The target is a heme-binding protein from Pseudomonas.

Target sequence: MKTKRVLGLADAELMLVASMEKATRENWKVSMAVVDEAGCLMTFRKLDGASVSSVQTAIEKARSAAVTRRPTKFFEDMVAEGRSGASMIHGVFPIEGGLPIVVEGEVVGGFAVSGLRSQLDIVLVETGLQALAAHQER

Starting nanobody (VHH), numbered sequentially along the chain: EVQLVESGGGLVQPGRSLTLSCAASGFILSKHITGWYRQAPGKQRELVAAILLDVTDYADSVKGRFTISRDNAKNSIYLQMNSLRPEDTALYYCAAFDYQRLKLYWGQGTQVTVSS

Modelled complex:
């Protein structure tokens, strides 16, 4: 039998708070989602003014990152290179904005943002992940 | 192997300027949050400035005086420090965040001392 570390709710909230503070400073209107390693939603924020489409999109990006263990951009790039079948892979959401949460080489969840240009969505995701990394150094 | 090497620290008088540089090897800075932190004696390390995709963030105490920039061709970041104050005296660290490993990489630090 194998033991593993799992993402706790406190960890998920820490990431969301950091990303939400950055989004607020920039006046960016987004939805953000954290899922566990199975792609189950742990926590979510829809900032005031975020588009309705950003809600489910953030959740799907986070799920895709967790279950595929890849950035959502990985599959977006495959489609752009002409491998359109990548969009039909179960669990894939092929739009940049989601990253796997990796601890000691293991994916423990997914974190995603939607509502901006996809490169800016990733700025917010990296902001939250950096906050988690800094917290773990303590 | 990731290495971050800071340079440009020194002793300066209040009101003067300094430019810090950080060159990276083994890591592409433009794809990751990178920036500058500082630690004064007896204090915790604090963020000074960060950058990703030309999006910046600054500590309130340095806004309007400090500017972070990135040169992708040199795989380097810089911190332009104007109107230096004695309160800016600290050891300044370059840092880069690797989201794939959930790890912060740190340089050795460069000392900035602002005094008469």
């Amino acid at each position: 039998m194998k033991t593993k570390r799992v993402l706790g709710l406190a960890d998920a909230e820490l990431m969301l708070v950091a990303s939400m503070e950055k989004a607020t400073r920039e006046n960016w209107k987004v939805s953000m989602a954290v899922v566990d390693e199975a792609g189950c939603l742990m926590t979510f924020r829809k900032l005031d003014g975020a588009s309705v489409s950003s809600v489910q999109t953030a959740i799907e990006k986070a799920r895709s990152a967790a279950v595929t263990r890849r950035p959502t951009k990985f599959f977006e790039d495959m489609v752009a290179e002409g491998r359109s079948g990548a969009s039909m892979i179960h669990g894939v959401f092929p739009i940049e904005g989601g990253l796997p949460i990796v601890v000691e080489g293991e994916v423990v969840g997914g974190f995603a943002v939607s509502g901006l240009r996809s490169q800016l969505d990733i700025v917010l995701v990296e902001t939250g992940l950096q906050a988690l990394a800094a917290h773990q150094e303590r | 192997e990731v290495q971050l090497v800071e340079s440009g620290g020194g002793l300066v008088q209040p009101g003067r300027s300094l430019t810090l540089s950080c060159a990276a090897s083994g890591f592409i800075l433009s794809k990751h949050i990178t920036g500058w932190y500082r630690q004064a004696p007896g204090k915790q390390r604090e963020l000074v400035a960060a950058i990703l995709l030309d999006v910046t963030d600054y500590a309130d105490s340095v806004k309007g005086r400090f500017t972070i920039s990135r040169d992708n061709a040199k795989n380097s970041i810089y911190l332009q420090m104007n109107s230096l104050r004695p309160e800016d005296t600290a050891l300044y660290y370059c840092a880069a965040f690797d989201y794939q490993r959930l790890k912060l990489y740190w340089g050795q630090g460069t000392q900035v001392t602002v005094s008469s």

All structures and binding outcomes here are computational estimates and have not been measured.

The outcome of valine in place of Leu102, in the binder's CDR3, is a large predicted loss of binding. Leucine lies against a hydrophobic patch formed by target Val102, Leu129, Leu132 and Ala133. Valine, one carbon shorter, no longer reaches Leu132, which suggests that length matters here as well as hydrophobicity. The starting design remains the template, the best design so far on which each variant is built.

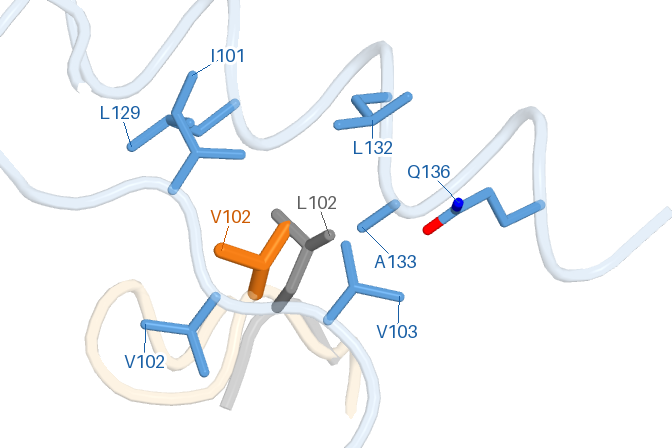
Valine (orange) in place of Leu102 (gray), with target Val102, Leu129, Leu132 and Ala133 in blue. These views use one predicted model apiece and draw its polar contacts as dashes; some don't hold up in repeat predictions, and the text doesn't count them.

Here threonine in place of Phe97, together with valine in place of Leu102, sharply lowers predicted binding. In the template, these CDR3 residues share target Leu129 and Ala133, and Phe97 also meets Gln130. The variant cannot be placed reliably on the target, and since the valine is damaging alone, the threonine's share is unknown. Neither is kept.

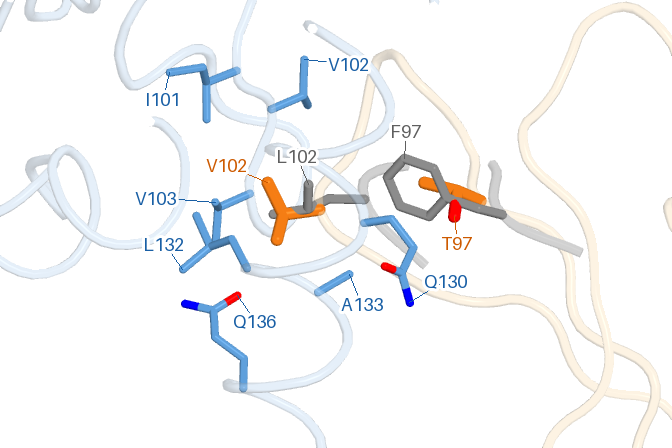
Threonine in place of Phe97 and valine in place of Leu102, with target Gln130, Leu132 and Ala133.

Predicted binding with asparagine in place of Leu104, also in CDR3, is likely equal to that of the template. Leucine rests against target Gln130, Ala134 and Glu137, whereas asparagine forms a hydrogen bond to Gln130 and a backbone hydrogen bond to Glu137. Polar contacts may make up for lost packing on this partly polar stretch of helix. Leu104 stays.

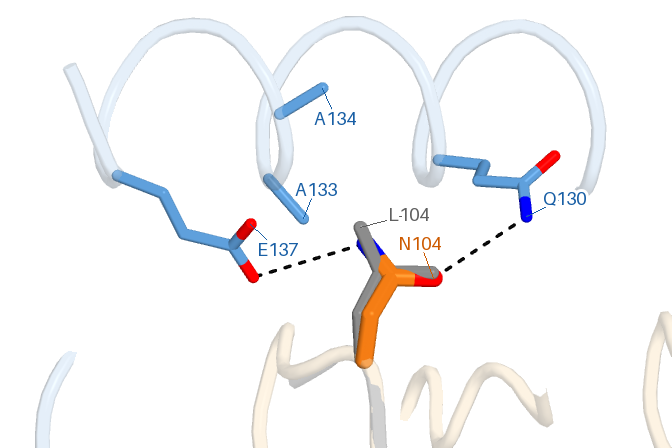
Asparagine in place of Leu104, with target Gln130, Ala134 and Glu137.

The outcome of glutamate in place of both Val55 in CDR2 and Tyr99 in CDR3 is a loss of modelled binding. Glu55 keeps valine's contacts with target Trp28 and Val123 and forms a salt bridge to Lys22, but it lies near target Glu26, and binder Asp57 loses its own bridge to that lysine. Glu99 gives up tyrosine's contact with target Leu99 and puts a negative charge beside Glu126. Repulsion or lost packing could be responsible, and both substitutions are dropped.

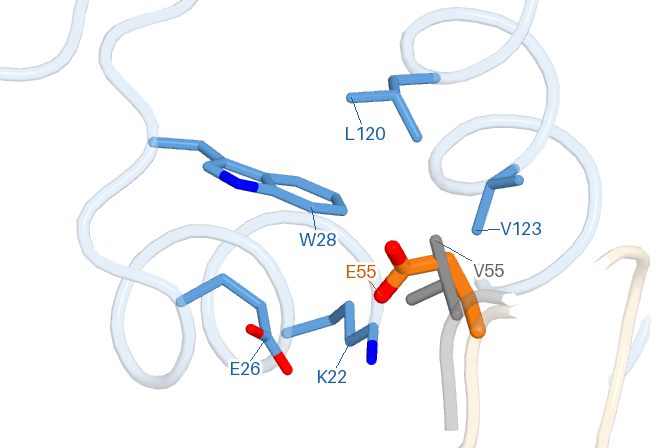
Glutamate in place of Val55, with target Lys22, Glu26, Trp28 and Val123.

Lysine in place of Ile33, in CDR1, lowers computed binding. Isoleucine sits against target Glu126, Thr127 and Gln130, with a backbone hydrogen bond to Glu126. Lysine engages only Gln130, adding a hydrogen bond there but forming no salt bridge with the glutamate. The narrower hold on the helix probably explains the loss, and the template is unchanged.

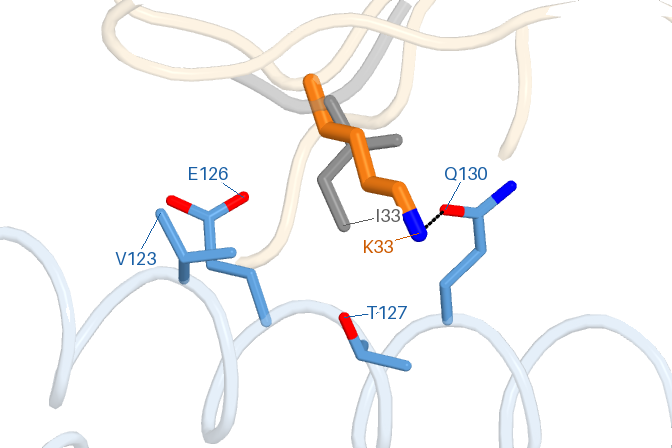
Lysine in place of Ile33, with target Glu126, Thr127 and Gln130.

With tyrosine in place of Leu53, in CDR2, binding is expected to be better than that of the template. Leucine contacts only target Gln119, while the larger ring also reaches Ile122. Next to it, binder Asp54 gains a salt bridge to target Arg117. These additions appear to outweigh some lost packing elsewhere, and this variant becomes the template.

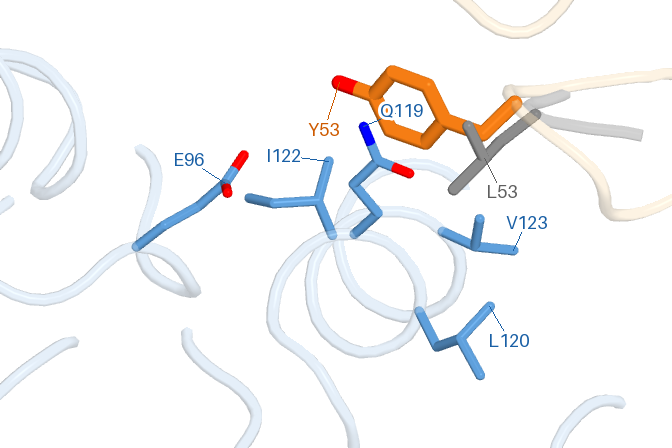
Tyrosine in place of Leu53, with target Glu96, Gln119 and Ile122.

The outcome of tyrosine in place of Ile33 is a predicted gain in binding. The backbone hydrogen bond to target Glu126 disappears, but the ring spans both Glu126 and Val123. Other contacts shift: binder Tyr53 gains a hydrogen bond to target Glu96, while binder Tyr37 loses one to target Gln130. A broad aromatic face may cover this helix better than isoleucine or lysine does. Tyr33 joins Tyr53 in the template.

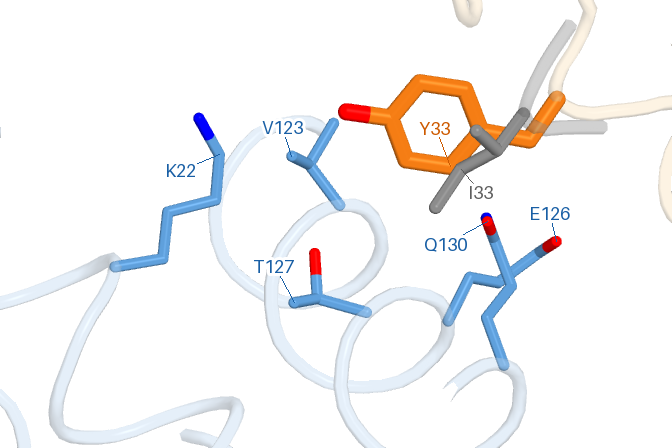
Tyrosine in place of Ile33, with target Val123, Glu126, Thr127 and Gln130.

Here threonine in place of Gln100, in CDR3, keeps modelled binding steady. Both side chains only graze target Val102, so there is probably little to gain or lose. The template retains glutamine.

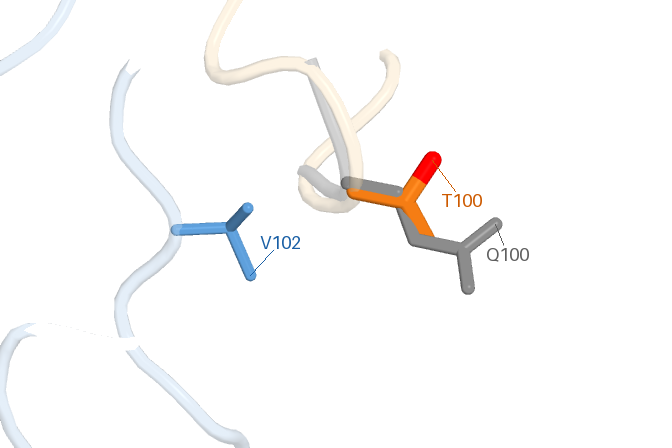
Threonine in place of Gln100, with target Val102.

Predicted binding with methionine in place of Tyr33 and serine in place of Phe97 is likely worse than that of the template. Methionine keeps contact with target Glu126 and trades Val123 for Thr127 and Gln130. Serine merely brushes target Gln130, where phenylalanine covers Leu129, Gln130 and Ala133. That lost coverage is a plausible cause, but two rings are removed at once and neither change is isolated. The pair is discarded.

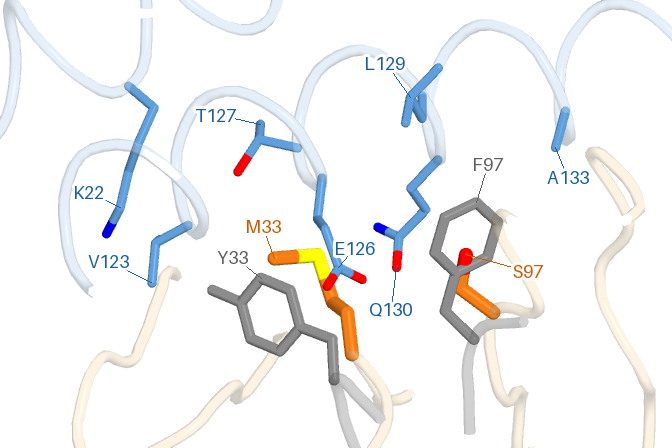
Methionine in place of Tyr33 and serine in place of Phe97, with target Glu126, Leu129, Gln130 and Ala133.

The outcome of isoleucine in place of Leu52, in CDR2, with methionine in place of Leu104 is a loss of computed binding. Leu52 touches target Ile122, Val123 and Glu126, whereas isoleucine, branching nearer the backbone, keeps only Glu126. Methionine reaches target Gln130 from a position that has no stable contact in this template. A poorer fit at position 52 may outweigh that addition, although the effects cannot be separated. Both leucines stay.

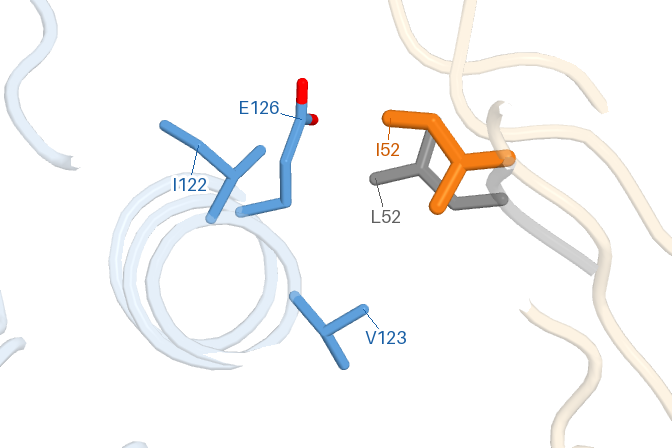
Isoleucine in place of Leu52, with target Ile122, Val123 and Glu126.

Histidine in place of Lys103, in CDR3, leaves predicted binding about level. Lysine makes only glancing contact with target Ala133, while histidine forms a hydrogen bond to Glu137. Such a bond may be worth little where water can compete for it, and the substitution is not carried forward.

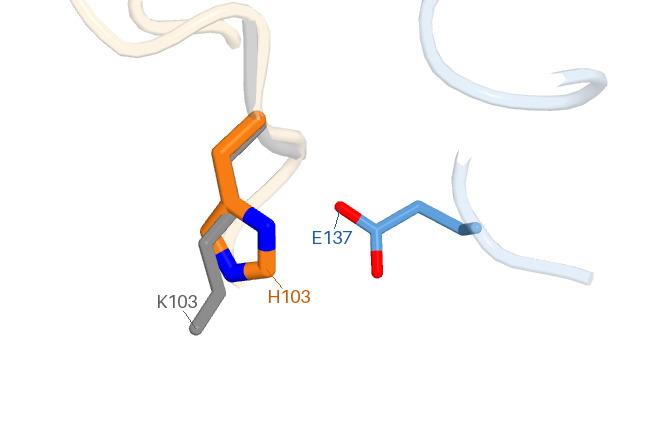
Histidine in place of Lys103, with target Glu137.

With valine in place of Phe97 and tryptophan in place of Lys103, binding is expected to be far worse than that of the template. No dependable bound arrangement emerges, so the new contacts are unknown. Valine may be too small to cover target Leu129, Gln130 and Ala133, or the bulky tryptophan may disturb CDR3. The template stands.

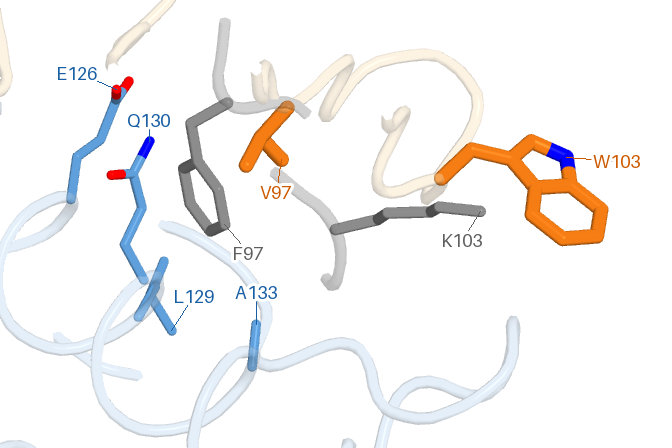
Valine in place of Phe97 and tryptophan in place of Lys103, with target Leu129, Gln130 and Ala133.

The outcome of tyrosine in place of Asp54, in CDR2, with valine in place of Phe97 is a large predicted loss of binding. The pair removes both the charge that pairs with target Arg117 and the ring that covers target Leu129 and Ala133. The complex is again too uncertain to interpret. Valine at position 97 is a suspect common to this variant and the previous one, but it is never tested alone. Neither substitution is retained.

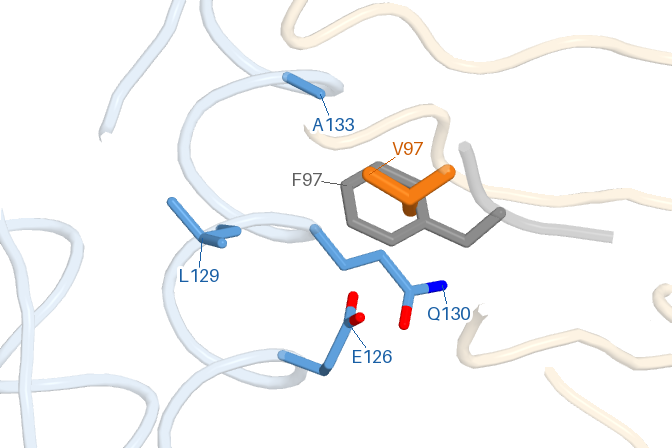
Valine in place of Phe97, with target Glu126, Leu129, Gln130 and Ala133.

Here glutamine in place of Val55 holds computed binding steady. It preserves valine's contacts with target Leu120 and Val123 and adds Trp28, while binder Tyr37 regains its hydrogen bond and binder Tyr53 loses its own. The position seems to tolerate a neutral polar side chain without net benefit, so valine remains.

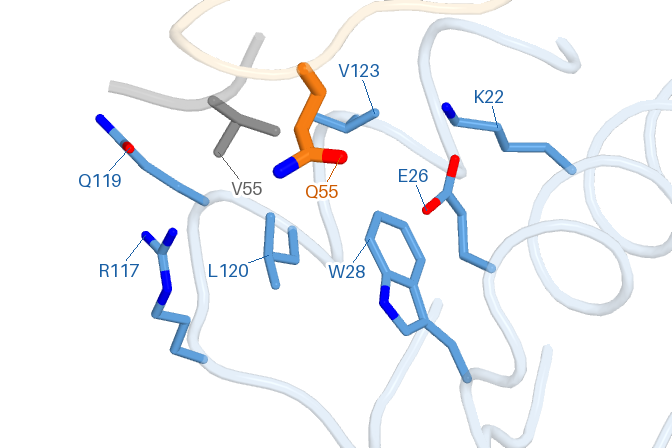
Glutamine in place of Val55, with target Trp28, Leu120 and Val123.

Predicted binding with aspartate in place of Val55 and threonine in place of Gln100 is likely better than that of the template. Asp55 loses target Leu120 but keeps Val123 and forms a salt bridge with Lys22, despite the nearby Glu26. Thr100 still only skims target Val102 and makes no real difference alone, which points to the aspartate. The surrounding contacts shift just as they do with glutamine, so the charge probably supplies the gain. The earlier glutamate forms this bridge too, but in a variant that also lacks Tyr99. Both substitutions are kept.

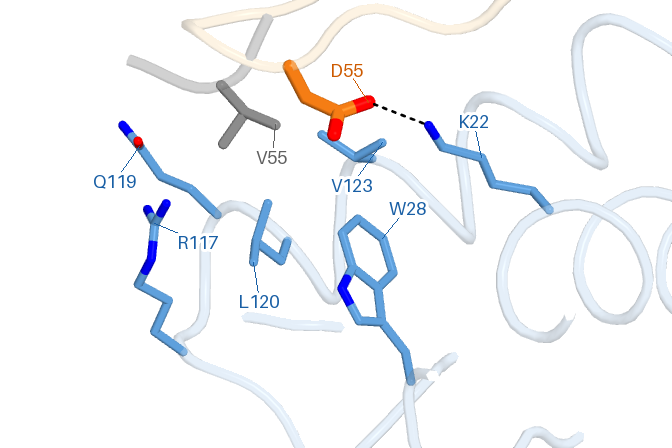
Aspartate in place of Val55, with target Lys22, Leu120 and Val123.

This variant is the best overall, differing from the start by Tyr33, Tyr53, Asp55 and Thr100. Its interface is modelled with confidence, and its predicted binding is far better than that of the starting design.

Final sequence: EVQLVESGGGLVQPGRSLTLSCAASGFILSKHYTGWYRQAPGKQRELVAAILYDDTDYADSVKGRFTISRDNAKNSIYLQMNSLRPEDTALYYCAAFDYTRLKLYWGQGTQVTVSS

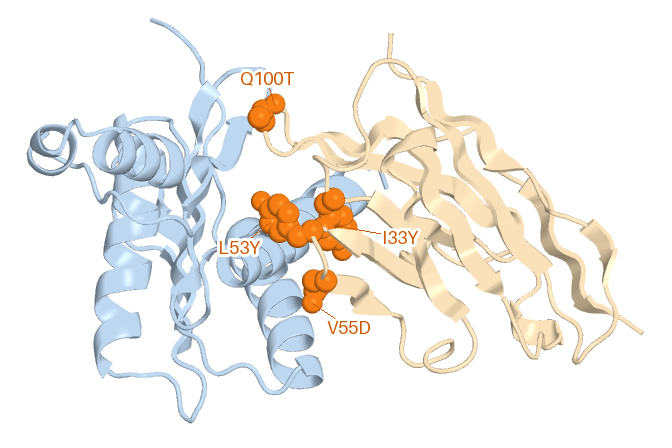
The final complex, with the target in pale blue, the binder in pale orange and the side chains that differ from the start as orange spheres.

The predictions favor a binder that covers the target's helical surface from Gln119 to Glu137 with aromatic and suitably shaped aliphatic side chains. Tyrosine suits binder position 53, against target Gln119 and Ile122, and position 33, against target Glu126, Thr127 and Gln130. Position 102 appears to need leucine's reach toward target Leu132. Binder Phe97, Leu52 and Tyr99 also seem worth keeping, although that evidence comes only from paired substitutions. Beside this surface, aspartates at binder positions 55 and 57 complement target Lys22, with Asp57 also reaching Arg25. Binder positions 100, 103 and 104 tolerate the polar substitutions tried singly, without gain. The predictions disfavor valine at position 102, lysine at position 33, and variants that shrink Phe97 or bring an acid at position 99 close to target Glu126.